Biochemist: The target is a DUF6950 domain-containing protein from Bradyrhizobium: MIRLSDYLARVSDRAFAYGGLDCCTFMADWLVGRGFADPMADRRGCYASRGEYEAQMQEEGGIVRSCSRRFRAIGLVGRVKDARAGDVCLVRVPVLMGDGATALGATGAICVSGLLRAVVTPDAGLVLARLPVVCAWGLPDA

The starting nanobody, numbered sequentially along its chain, is: QVQLVESGGGLVQAEGSLRLSCLVSGDVDGLYLIGWYRQAPGKQREFVARIIGDDDLHYADSVRGRFTISKDNSKKTLYLQMGSLQPEDTAVYYCRLNYLGAYWGQGTQVTVSS

Co-folded model of the target and the binder:
Amino acid sequence: MIRLSDYLARVSDRAFAYGGLDCCTFMADWLVGRGFADPMADRRGCYASRGEYEAQMQEEGGIVRSCSRRFRAIGLVGRVKDARAGDVCLVRVPVLMGDGATALGATGAICVSGLLRAVVTPDAGLVLARLPVVCAWGLPDA
Amino acid sequence: QVQLVESGGGLVQAEGSLRLSCLVSGDVDGLYLIGWYRQAPGKQREFVARIIGDDDLHYADSVRGRFTISKDNSKKTLYLQMGSLQPEDTAVYYCRLNYLGAYWGQGTQVTVSS
């Protein structure tokens, strides 16, 4: 079972690529490293561009609905508040659009501690910043 | 706009020590993914050391035990204490911060003479 610190160190120098290291594979690879079933087993190798990613996400009803269905299917439970270290989550960040404009978008992230989130971004790869959580998923309480 | 400025480089004899500093300015509320890289002439830039979160320290194998990374969040400053320096440590040393973007300093030259 991989530790979060070791996982983040491994990701720190990797470049962003849709279908390679992106916000979804970042969360999924973490969960697989923790011993969960792969929440995106059916999508690996099925997209390699922003357009393909967005099309698949639209078919699933958007990232919030897609993540809720997939994470619950592997045994995670949703949290509205009290996100914990190691939880996967969605955060809102400014994202660069294809025409150069910036918009607020939901993107996948991992909770590190307190309000600190790890996010994989197209321009910088892994970043760590304090960001508000839209929703989070983690292990059920005992 | 975030800016990073390195200082503390210079010429030092083998087995000597240097302390590098990196001052971060701009709208940054913490130094949560920050580190040092170096680039020798004719070589690719390589990882030296980084801090993840508050105190999770990581080092390249080539510097482990000789270099110590630290930071002071209140001063927005990253440090690299370099000991037992060897000619192979000669490089331009860069500070990098990953905070809602990737930011690099302009670098500081470290030259280790035999």

Structural biologist: Every structure and outcome here is a computed prediction, not a laboratory measurement.

Biochemist: Would the nanobody bind better or worse after R50M+H58W?

Structural biologist: Far worse, by prediction. In the parent's CDR2, Arg50 lies against target Ser12 and forms a salt bridge with target Asp13, while His58 meets target Ala9. The variant has no reliable pose. Losing the charge pair is a plausible cause, but so is tryptophan's bulk.

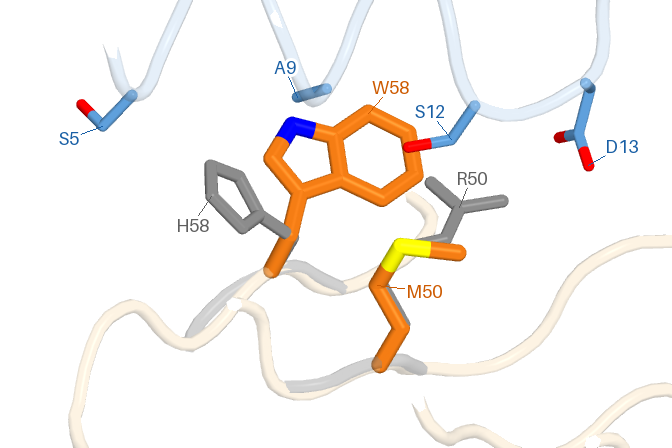
R50M+H58W laid onto the parent's pose, with old side chains gray, new ones orange, and target Ser5, Ala9, Ser12 and Asp13 blue. Only one of the repeated predictions is pictured each time, with dashes for its possible hydrogen bonds; the text follows the consensus of the predictions, so the two can differ.

Biochemist: Does D56N+H58N push affinity up or down?

Structural biologist: Up, in the prediction, so this becomes the parent. Binder Asp56 only grazes target Ser5, whereas Asn56 rests against it and hydrogen-bonds to its backbone, perhaps because an amide can donate a hydrogen bond. Binder Asn58 largely lets go of target Ala9, and Asn98 in CDR3 loses a backbone bond to target Leu128. Either edit could supply the gain.

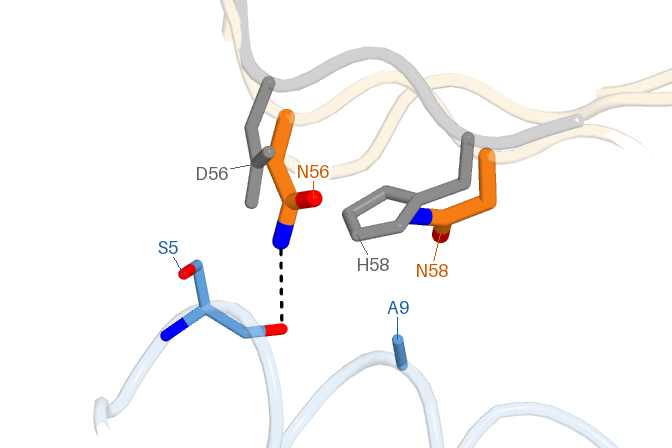
D56N+H58N beside target Ser5 and Ala9.

Biochemist: Does I52L+G53L improve complementarity at the interface?

Structural biologist: No, predicted binding worsens. Binder position 52 trades target Leu8, Ala9 and Leu128 for Ser5, while the new Leu53 reaches target Val112 and Ser113. Binder Arg50 loses its salt bridge, suggesting that the added bulk displaces CDR2.

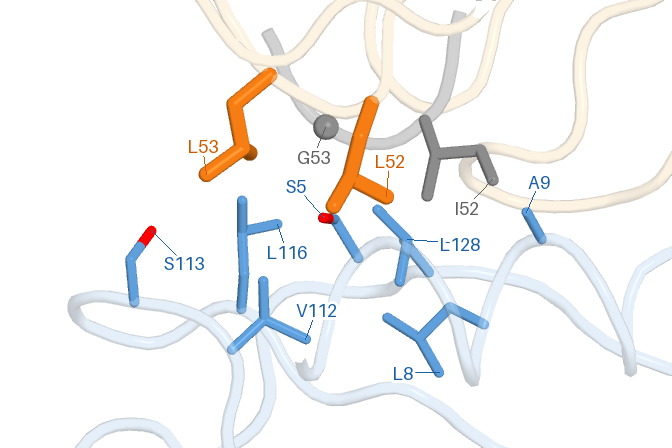
I52L+G53L among target Ser5, Leu8, Ala9, Val112, Ser113 and Leu128.

Biochemist: Is binding better or worse with R96M+A102M?

Structural biologist: Worse, as modelled. In CDR3, Arg96 brushes target Asp13 and Ala124, but Met96 finds no lasting contact. Binder Met102 meets target Ala124, as alanine already does. Framework Tyr37 loses its hydrogen bond to target Asp13, so the cost may be poorer polar support for that carboxylate.

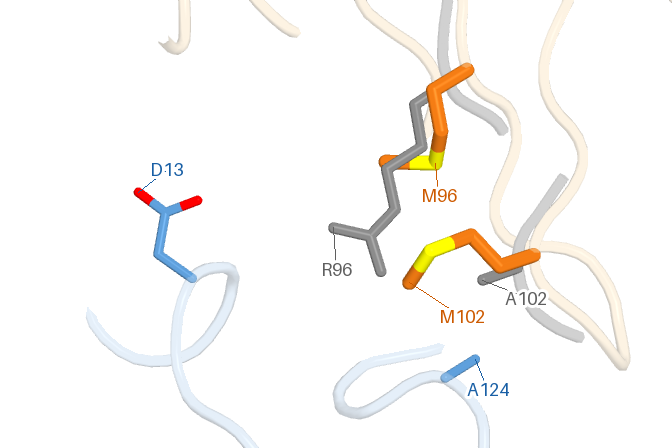
R96M+A102M near target Asp13 and Ala124.

Biochemist: Which way does L33N+Y99H move affinity?

Structural biologist: Neither way, the prediction suggests, so the parent stays. In CDR1, Leu33 contacts target Leu126 and Leu128, and Asn33 replaces that packing with a hydrogen bond to the Leu126 backbone. Binder position 99 remains marginal, and Tyr37 again loses its hydrogen bond. Gains and losses may cancel.

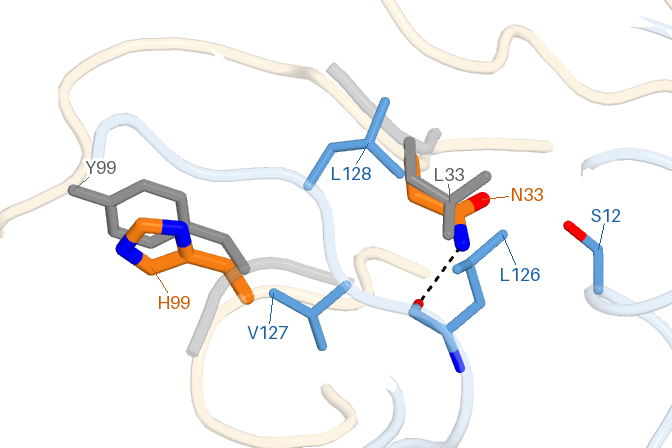
L33N+Y99H with target Ser12, Leu126, Val127 and Leu128.

Biochemist: Does D29Y+Y32M make a better fit?

Structural biologist: No, computed binding is much worse. The parent's Tyr32 covers target Leu116 and Leu128, and its Asp29 sits just within reach of target Arg130. The variant cannot be placed with confidence, so I can only infer that CDR1 needs the ring at 32, the negative charge at 29, or both.

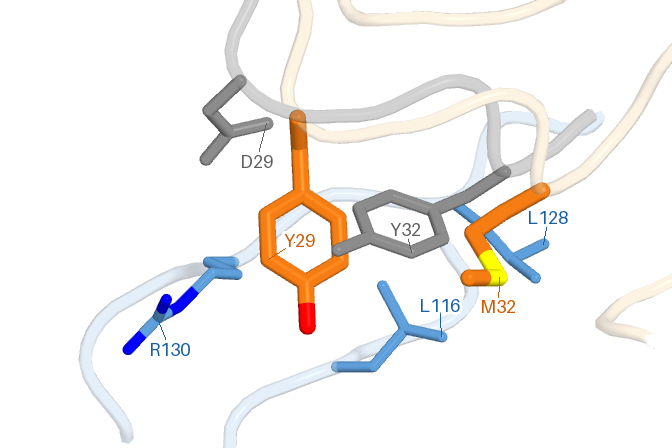
D29Y+Y32M with target Leu116, Leu128 and Arg130.

Biochemist: Would N58H+Y99Q leave binding better or worse?

Structural biologist: Worse, according to the prediction. Binder position 58 skims target Ala9 with either side chain, and the new Gln99 only brushes target Val127, Leu128 and Ala129. Binder Asn98 even regains its backbone bond to target Leu128, so the contacts don't explain this step.

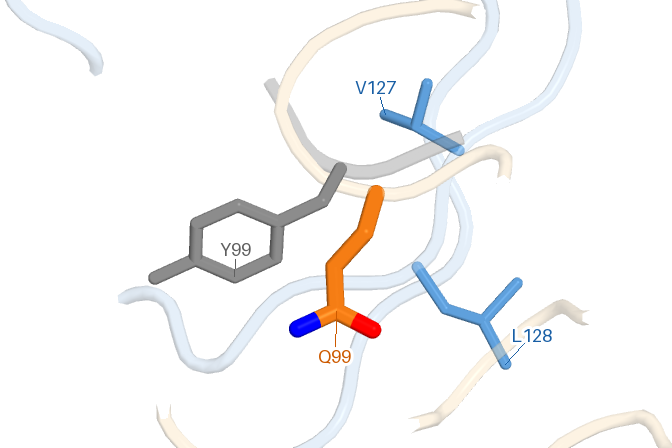
Y99Q beside target Val127 and Leu128.

Biochemist: In your view, does R50H+A102W raise or lower affinity?

Structural biologist: It lowers predicted affinity sharply. Binder His50, shorter than arginine and mostly neutral, gives up target Ser12 and the salt bridge to Asp13. Binder Trp102 lies against target Ser12 instead of Ala124, and binder Asn98 loses its bond to the Ala124 backbone. Two anchors suffer together, so the blame cannot be divided.

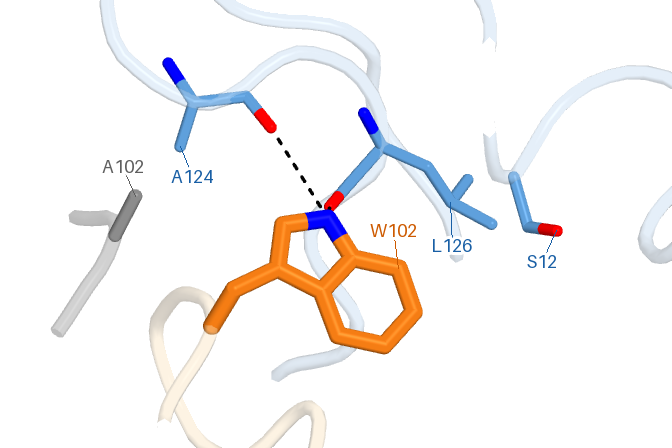
A102W with target Ser12, Ala124 and Leu126.

Biochemist: Do the surfaces match better with R96Y+Y99F?

Structural biologist: No, expected binding is about the same, and the parent stays. Binder Tyr96 has no stable partner, while Phe99 settles against target Leu116 as the pose shifts. Binder Asp27 gains a salt bridge with target Arg130, but contacts with target Ser12, Asp13 and Leu126 are lost, which may offset it.

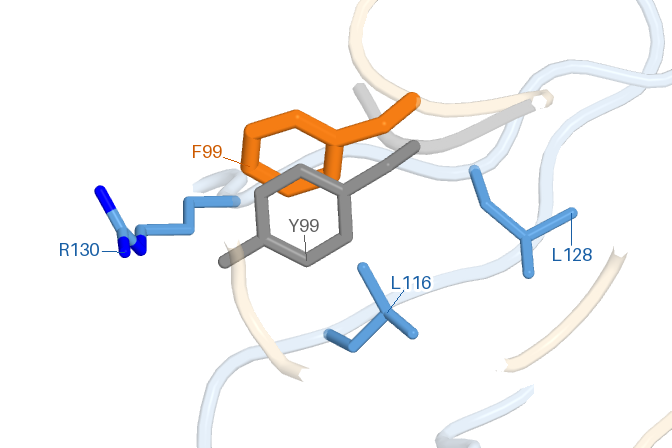
Y99F with target Leu116, Leu128 and Arg130, the parent laid onto the new pose.

Biochemist: Would the nanobody bind better or worse after L33W+I52L?

Structural biologist: Much worse, by prediction. Binder Trp33 keeps target Leu126 and Leu128 and adds Leu8 and Ser12. However, binder Leu52 leaves target Ala9 and Leu128 for Ser5 and Val112, and binder Asn56 loses its hold on Ser5. The large indole may crowd its neighbours out of position.

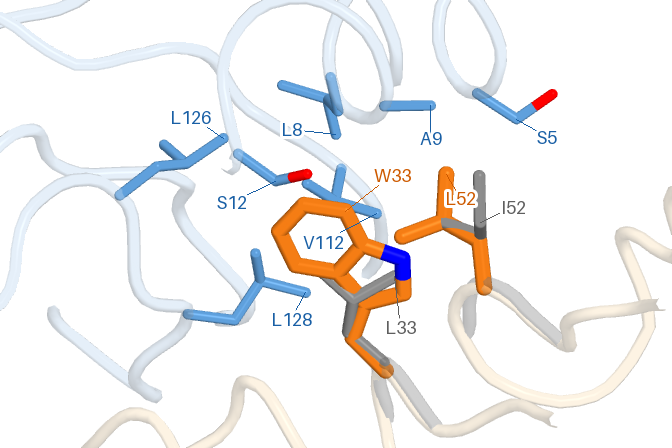
L33W+I52L with target Ser5, Leu8, Ser12, Leu126 and Leu128, the parent laid onto the new pose.

Biochemist: Does Y32F+L33H send affinity up or down?

Structural biologist: Up, as computed, and both edits carry forward. Binder Phe32 keeps target Leu116 and Leu128 and adds Arg130. Binder His33 releases target Leu128 but sits against Ser12 and Leu126, hydrogen-bonding to the latter's backbone. It may help by combining packing, as leucine offers, with the bond asparagine makes. Binder Asp29 and Arg50 gain hydrogen bonds to target Arg130 and Ser12 respectively, though binder Tyr37 loses its own.

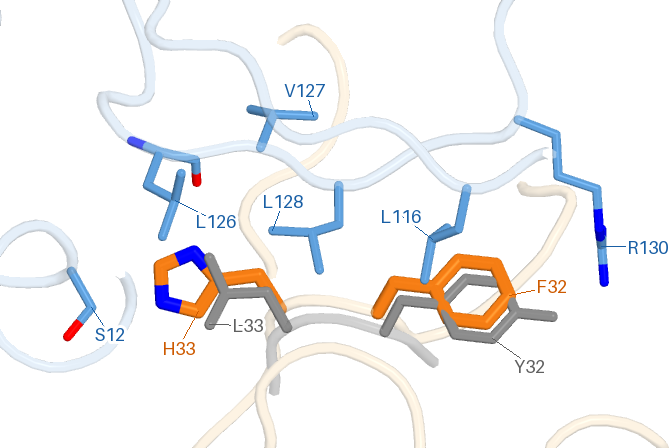
Y32F+L33H among target Ser12, Leu116, Leu126, Leu128 and Arg130.

Biochemist: Does F32W+N56H improve complementarity?

Structural biologist: No, modelled binding falls steeply. Binder Trp32 retains the two target leucines but loses Arg130, which also loses a salt bridge with binder Asp29. Binder His56 still touches target Ser5, without the backbone hydrogen bond. Either larger side chain may spoil the polar geometry.

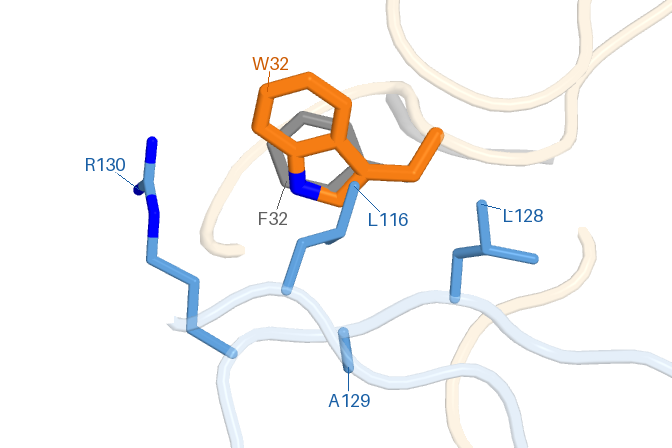
F32W with target Leu116, Leu128, Ala129 and Arg130.

Biochemist: Is binding better or worse after H33L+Y99Q?

Structural biologist: Worse, in the prediction. Binder Leu33 recovers target Leu128, but leaves Ser12, and its side chain cannot hydrogen-bond to Leu126. The hydrogen bonds recently gained by binder Asp29 and Arg50 also disappear. The new Gln99 makes little contact, which points toward position 33, although Y99Q also appears in an earlier losing step.

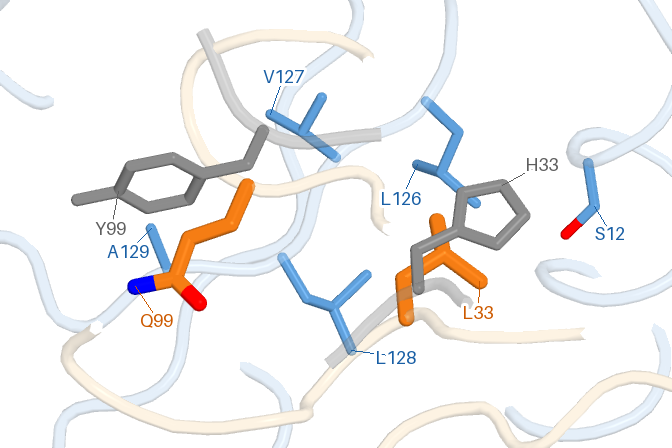
H33L+Y99Q near target Ser12, Leu126, Val127 and Leu128.

Biochemist: Where does I52L+Y99S take affinity, up or down?

Structural biologist: Predicted affinity rises, making this the parent. Binder Leu52 keeps target Leu8 and exchanges Ala9 and Leu128 for Ser12. Binder Ser99, like tyrosine, hardly reaches target Val127, and binder Asn98 loses its bond to the target's Leu126 backbone. These contacts don't clearly explain the gain. I52L features in two losing steps, so its effect may depend on its neighbours, or Y99S may supply the benefit.

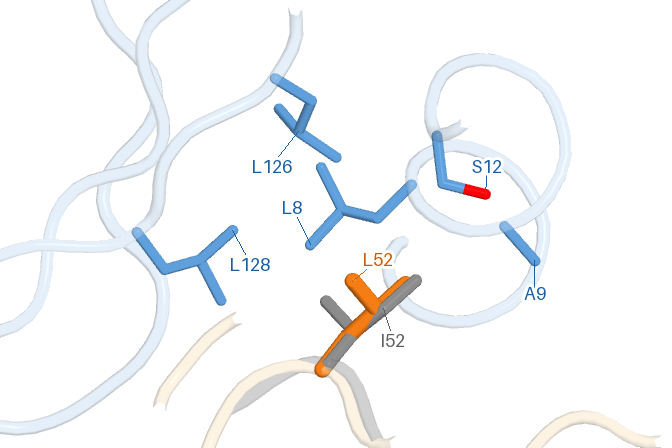
I52L among target Leu8, Ala9, Ser12, Leu126 and Leu128.

Biochemist: Does H33L+N56D improve the fit?

Structural biologist: No, predicted binding is far worse. Binder Leu33 forfeits the backbone bond to target Leu126, and binder Asp56 still hydrogen-bonds to target Ser5, but no longer to its backbone. Target Ser12 also loses contacts with binder positions 33, 50 and 52. Both reversions remove bonds to the target's backbone, which plausibly contributes.

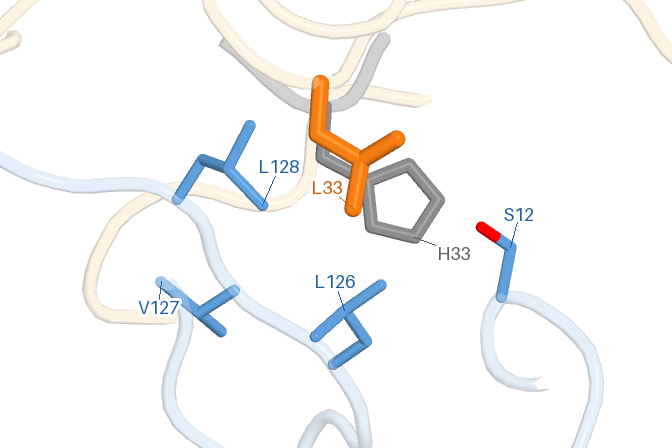
H33L beside target Ser12, Leu126, Val127 and Leu128.

Biochemist: Which design comes out best overall?

Structural biologist: The one carrying Y32F+L33H+I52L+D56N+H58N+Y99S. It is predicted to bind far better than the start, with a confidently modelled interface: QVQLVESGGGLVQAEGSLRLSCLVSGDVDGLFHIGWYRQAPGKQREFVARILGDDNLNYADSVRGRFTISKDNSKKTLYLQMGSLQPEDTAVYYCRLNSLGAYWGQGTQVTVSS

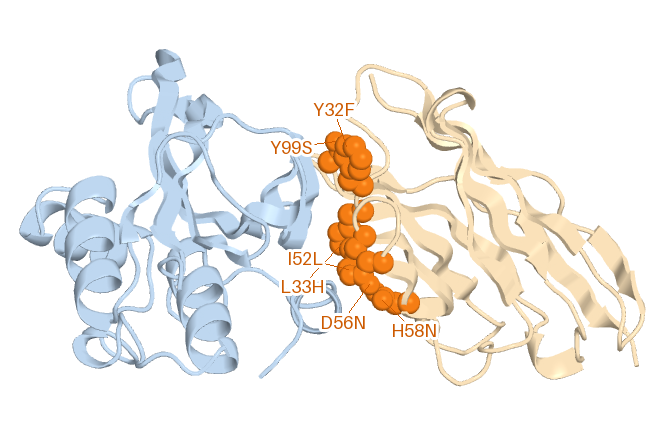
The final complex, with the target pale blue, the binder pale orange and side chains that differ from the start as orange spheres.

Biochemist: So what does this target want from a binder?

Structural biologist: Along the target's strands, the predictions favor a compact aromatic at binder position 32, covering target Leu116, Leu128 and Arg130, with binder Asp29 pairing with that arginine. At binder position 33 they favor histidine, which both packs and bonds to the target's Leu126 backbone. Binder Asn98 and the small Ala102 hold target Ala124.

On the helical side, they favor binder Arg50 for target Ser12 and Asp13, supported by binder Tyr37, whose bond to Asp13 is present in the final model. Binder position 52 suits an aliphatic side chain against target Leu8, and position 56 a neutral amide for the target's Ser5 backbone. Binder positions 58 and 99 contribute little direct contact.

The predictions disfavor replacing binder Arg50, putting tryptophan at 32, 33, 58 or 102, and adding bulk at 53. Because the edits come in pairs, each single-position preference remains an inference.